The binder covered a largely helical surface of a bacterial SEL1-like repeat protein, where nonpolar side chains lay among charged and polar ones. The starting design was a 63-residue minibinder with two helices.

Target sequence: MRTSIVVISCVLLSANAALAQDCKDGLAAYATEDYPKAVTIFQPLAAKGDDCAQYQLGEMYMQGKGVPQDKARALELFKKAAAQGNQKAKLMAGFLERK

Starting binder sequence: QDEDEIMEKLIQAYIKIENIIYKLESRESDELSPSERRFYYRILEKRRDEIMQLIQRILEESD

Co-folded model of the target and the binder:
């Protein structure tokens, strides 16, 4: 019983570590200009509420990097990140909402 | 009209500085010495913060 719990915990920790592509991994791809890879990393993180990924994916939609340019989608993502206290996203949302 | 052009240039400069910072952070092999890396990082962060303040001021004045 205890051995099985420890093994399950190790597997879950290992799986969590394997699933813990985080915003840093997406930024590394972004820094090498591998925008398709950056998008594939940022999209699931942004969907799960990672404010760093929401900000960065928003910037990519705003500039058309790795995805077709879509300022409405960028604004939606920036607002989600801003609601979590991301100050950069708040700035970008304000810029996009300017008339 | 000139304010919109200035704002666009400030946003682009902000994004460019962020890209350079990401490159500094993502290259852990460090082609730069630790002191050089800290020096450039400090300068870039300072410039980014200055640009952010300018953008915020323009947004507030647009109200």

All structures and binding outcomes were estimated by computation, and none was measured. Each design was made from, and compared with, the best binder so far, termed the parent sequence.

## Design 1: position 18

Glu18His was predicted to destabilize the complex greatly. On the binder's first helix, Glu18 had formed a salt bridge with target Lys88 and a hydrogen bond to target Tyr55. The variant could not be placed reliably, possibly because histidine lacks the negative charge.

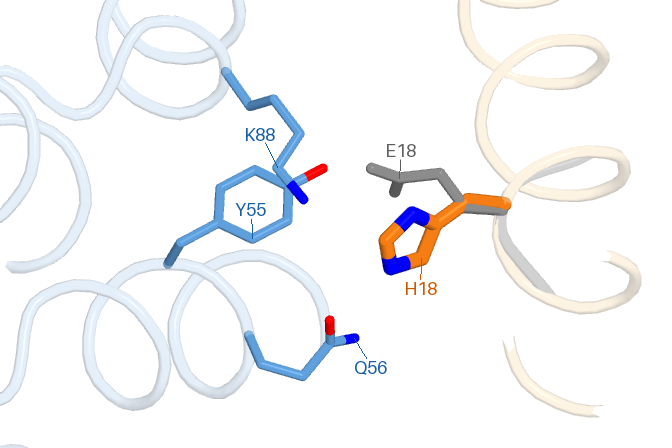
Glu18His laid onto the parent's pose near Tyr55, Gln56 and Lys88, with the old side chain gray, the new one orange and target residues blue. The close-ups each come from a single predicted structure, whose polar contacts are dashed; the text counts only contacts that most of the models share.

## Design 2: positions 3 and 59

Glu3Asp with Leu59Val gave a much weaker predicted binder. Glu3 had paired with target Arg98, while Leu59, on the second helix, lay against target Gly94 and Arg98. Either shorter replacement may have fallen out of reach, but no dependable pose emerged.

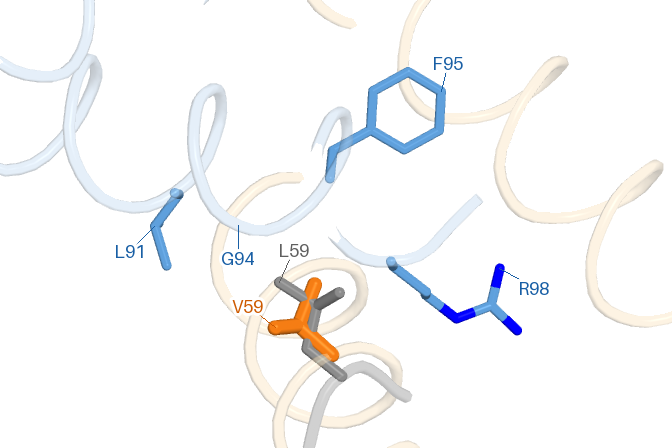
Leu59Val near target Leu91, Gly94, Phe95 and Arg98.

## Design 3: positions 12 and 14

Together, Gln12Tyr and Tyr14Asp were expected to weaken binding severely. Gln12 had only grazed target Gln63, whereas Tyr14 rested on target Met92. Putting a charge beside that methionine was a plausible cause, although the pose was uncertain and neither mutation was tried alone.

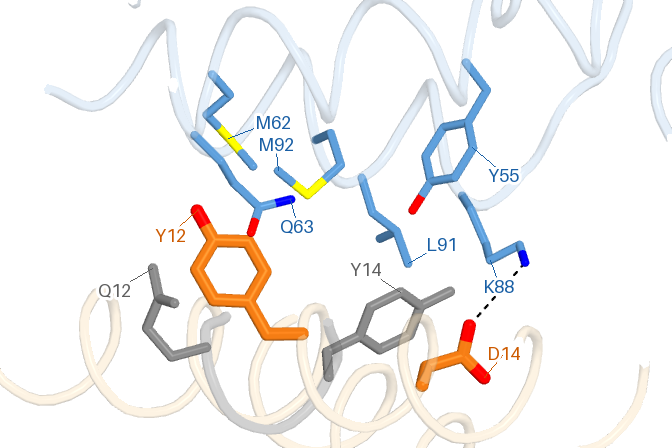
Tyr14Asp and Gln12Tyr near target Gln63, Lys88 and Met92.

## Design 4: position 61

Glu61Leu left predicted stability essentially unchanged and was not kept. Neither side chain at this second-helix position touched the target consistently. Contacts gained elsewhere, including a salt bridge from binder Glu8 to target Lys99, brought no evident benefit.

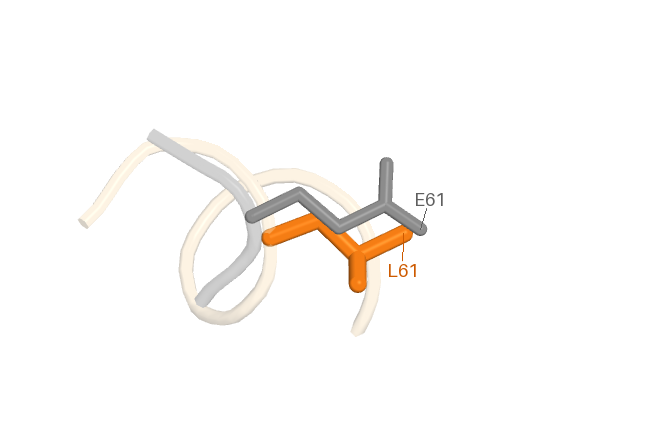
Glu61Leu, with no target residue close enough to be drawn.

## Design 5: position 19

Asn19Arg was predicted to destabilize the complex. Asn19 had packed against target Tyr30 and hydrogen-bonded to it. A long, charged arginine may have fitted poorly there, though its placement remained unresolved.

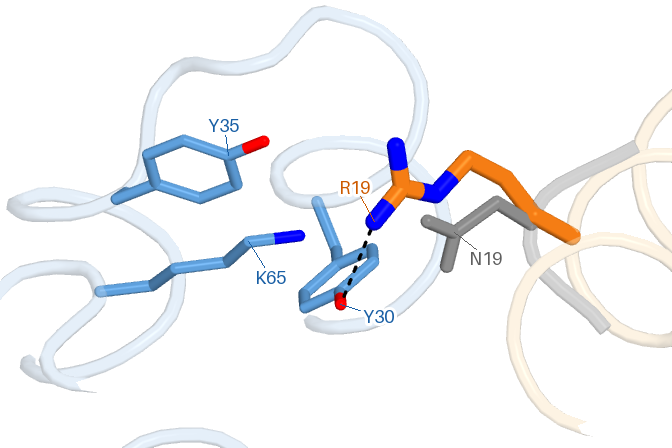
Asn19Arg near target Tyr30, Tyr35 and Lys65.

## Design 6: position 14

Tyr14Phe was predicted to stabilize the complex and became the parent sequence. The ring still met target Met92 and now also lay against target Lys88. Removing the hydroxyl probably suited the nonpolar surroundings of the methionine and the lysine's hydrocarbon stem. The gain came despite binder Asn19 losing its hydrogen bond to target Tyr30.

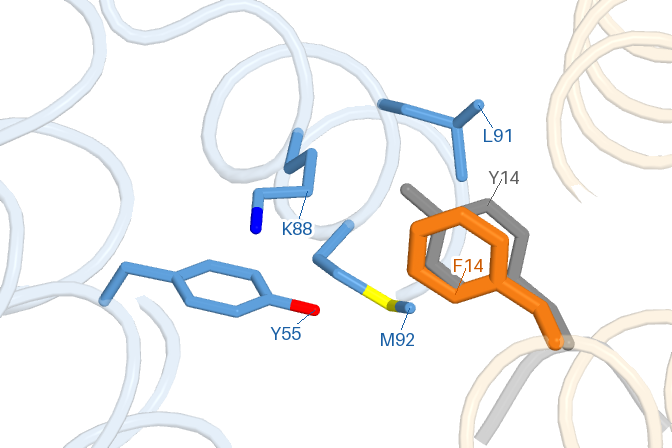
Tyr14Phe near target Lys88, Leu91 and Met92.

## Design 7: positions 14 and 15

With Phe14Glu and Ile15Trp, the binder was expected to be far weaker. Phe14 had covered target Lys88 and Met92, and Ile15 had fitted against target Glu59 and Gln63. No convincing arrangement was found. Losing the ring, crowding by tryptophan, or both could have been responsible.

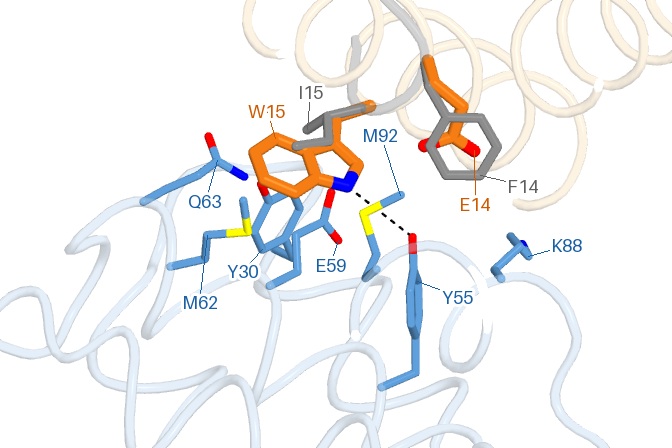
Ile15Trp and Phe14Glu near target Glu59, Gln63, Lys88 and Met92.

## Design 8: positions 14 and 62

Phe14Tyr and Ser62Arg were predicted to destabilize the complex substantially. The first mutation merely restored the starting residue, which had allowed a defined pose, so the absence of one here pointed to the second. Ser62, in the binder's tail, had lightly brushed target Arg98, which might repel another arginine.

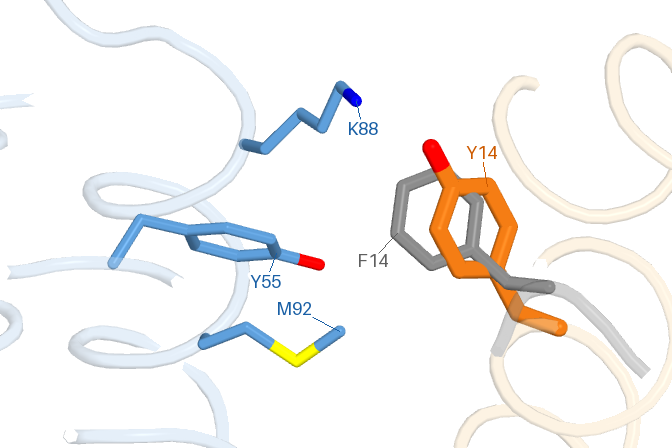
Phe14Tyr near target Tyr55, Lys88 and Met92.

## Design 9: positions 7 and 25

A much weaker binder was predicted for Met7Glu with Glu25Asp. Like the methionine, Glu7 touched target Phe95, and it added salt bridges to target Arg98 and Lys99. These may have been a poor exchange for nonpolar cover of the ring. Position 25 made no lasting contact in either form, but aspartate could have weakened the first helix.

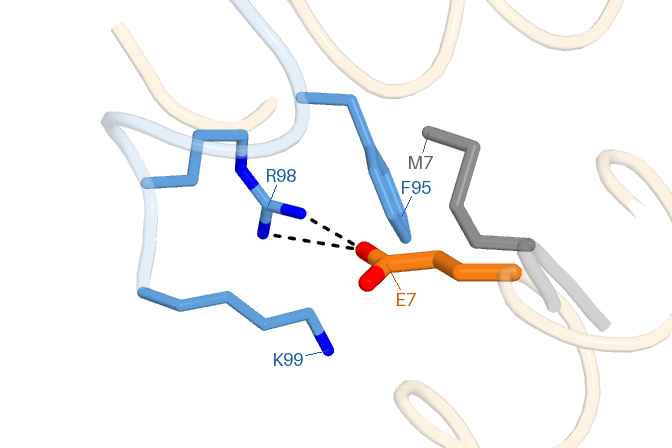
Met7Glu near target Phe95, Arg98 and Lys99.

## Design 10: position 15

Ile15Met was expected to weaken binding sharply. Methionine kept the contacts with target Glu59 and Gln63 and also reached target Met62 and Met92, while binder Tyr22 lost its packing on target Tyr30. The contacts did not readily explain so large a decline, although a compact, branched side chain may have seated the helix better.

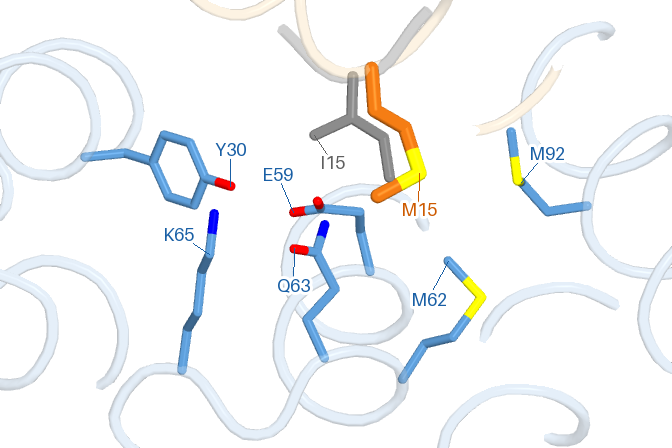
Ile15Met near target Glu59, Met62, Gln63 and Met92.

## Design 11: position 26

Ser26Phe gave a stronger predicted binder and was carried forward. At the end of the first helix, serine had touched only target Ala28, whereas phenylalanine spread across target Lys24, Leu27 and Ala28, probably burying more nonpolar surface. Binder Asn19 also regained its hydrogen bond, and binder Arg27 settled against target Ala31 and Thr32.

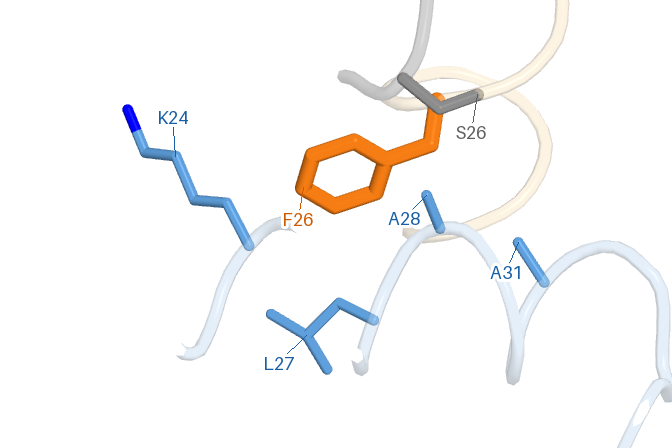
Ser26Phe near target Lys24, Leu27, Ala28 and Ala31.

## Design 12: positions 11 and 22

Ile11Val and Tyr22Ile were jointly predicted to stabilize the complex, and both entered the parent sequence. Val11 preserved the contacts with target Met92 and Phe95. Ile22 stayed on target Leu27 and Tyr30, exchanging the tyrosine's packing and hydrogen bond at target Gln56 for contact with target Ala31. Binder Ile15 shifted from target Glu59 to Met62, and binder Glu18 lost its hydrogen bond to target Tyr55. The smaller side chains may have let the helix sit more snugly, but their contributions were not separated.

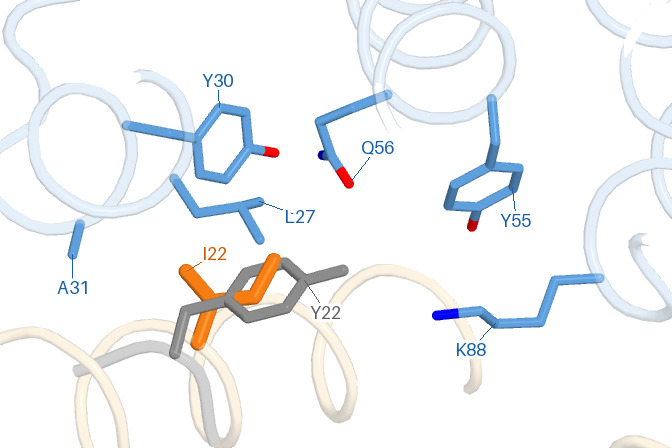
Tyr22Ile near target Leu27, Tyr30, Ala31 and Gln56.

## Design 13: positions 59 and 62

Combining Leu59Met with Ser62Ala was expected to yield a weaker binder. Methionine touched the same target residues as leucine: Leu91, Gly94 and Arg98. Alanine, however, could not keep the hydrogen bond that Ser62 now made to Arg98, and binder Gln56 lost contact with Leu91. Either mutation could have contributed.

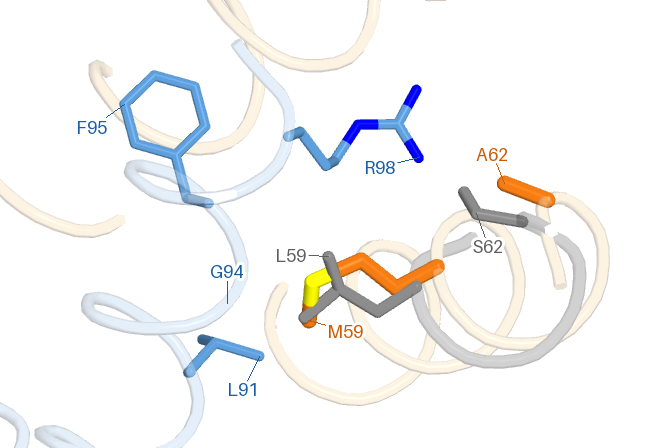
Leu59Met and Ser62Ala near target Leu91, Gly94 and Arg98.

## Design 14: positions 8 and 11

The pair Glu8Gln and Val11Thr was predicted to destabilize the complex. Position 8 stayed at the fringe of the interface, and binder Ile15 lost contact with target Gln63. Thr11 still lay on target Met92 and Phe95, but brought a hydroxyl to this hydrophobic patch, a likely though unproven cost.

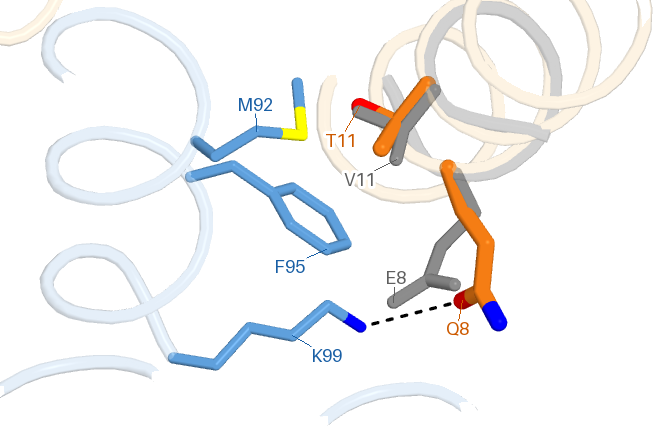
Val11Thr and Glu8Gln near target Met92, Phe95 and Lys99.

## Design 15: positions 18 and 62

Predicted binding was weaker with Glu18His and Ser62Ala. Histidine hydrogen-bonded to target Gln56 and packed against target Lys88, but the salt bridge was gone, as was the hydrogen bond from position 62 to target Arg98. The result agreed with Design 1 in favoring glutamate, although here the alanine may have shared responsibility.

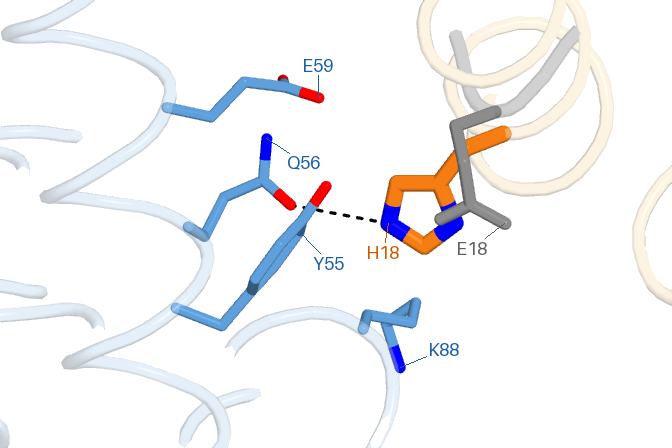
Glu18His near target Tyr55, Gln56, Glu59 and Lys88.

## Design 16: positions 57 and 59

Arg57Glu and Leu59Met were predicted to make the complex less stable. Position 57 did not engage the target steadily before or after, and Met59 retained leucine's partners, so the contacts offered no explanation. Methionine's greater flexibility or the charge reversal on the second helix may have mattered.

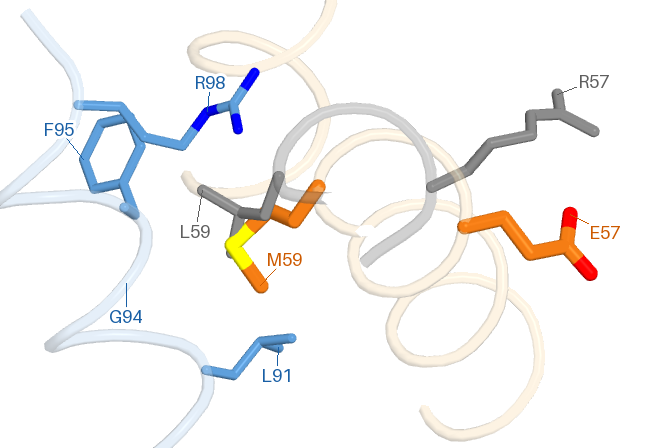
Leu59Met and Arg57Glu near target Leu91, Gly94 and Arg98.

## Design 17: positions 52 and 59

Met52Gln alongside Leu59Met produced a binder expected to be weaker. Met52 had spanned target Gln87, Lys88 and Leu91, but glutamine kept only Leu91, which Met59 no longer reached. A new hydrogen bond from binder Gln12 to target Gln63 apparently did not offset this thinner packing. Met59 thus accompanied a predicted decline in every pairing, though it was never tested alone.

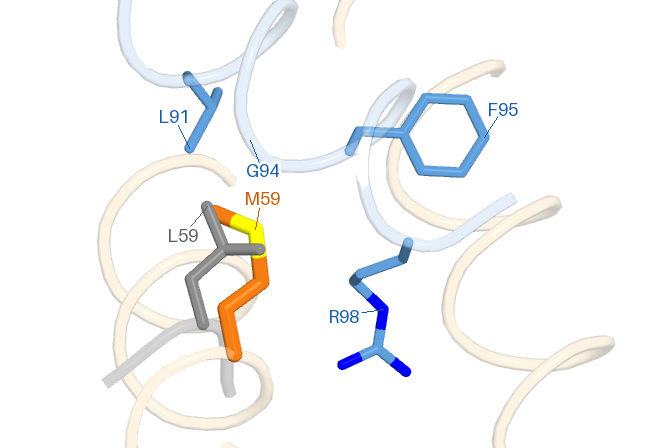
Leu59Met near target Leu91, Gly94, Phe95 and Arg98.

## What the predictions favored

The best binder was Design 12, carrying Ile11Val, Tyr14Phe, Tyr22Ile and Ser26Phe. Its interface was modelled with confidence, and it was expected to be a far stronger binder than the starting design.

Final binder sequence: QDEDEIMEKLVQAFIKIENIIIKLEFRESDELSPSERRFYYRILEKRRDEIMQLIQRILEESD

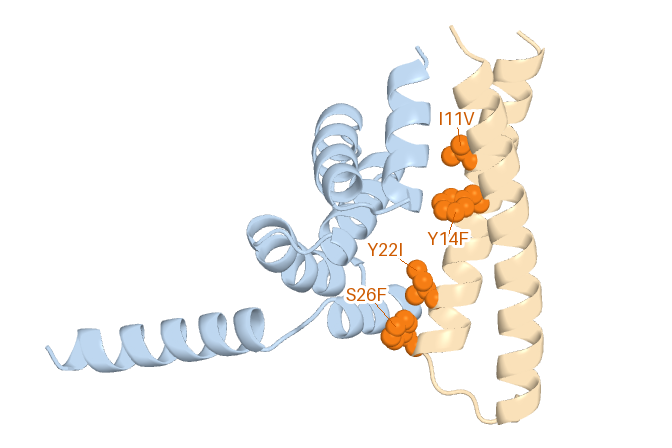
The final complex, with the target pale blue, the binder pale orange and side chains that differ from the start as orange spheres.

The predictions favored nonpolar cover of two target patches. On the first, binder Met7, Val11 and Phe14 lay across target Met92 and Phe95, with binder Met52, Ile55 and Leu59 around target Leu91. On the second, binder Ile22 and Phe26 covered target Leu27 and its neighbors. Between them, binder position 15 was best served by a compact isoleucine.

The preferred polar contacts ran from binder Glu18 to target Lys88 and from binder Asn19 to target Tyr30, with binder Asp4 and Ser62 holding target Arg98. The changes to avoid, several judged only in pairs, were polar or charged side chains at binder positions 7, 11, 14 and 52, longer ones at 15, arginine at 19 or 62, and replacement of Glu18, Leu59 or Ser62. Added contacts did not by themselves improve predicted binding, and the favored designs matched side-chain size and polarity to the surface beneath.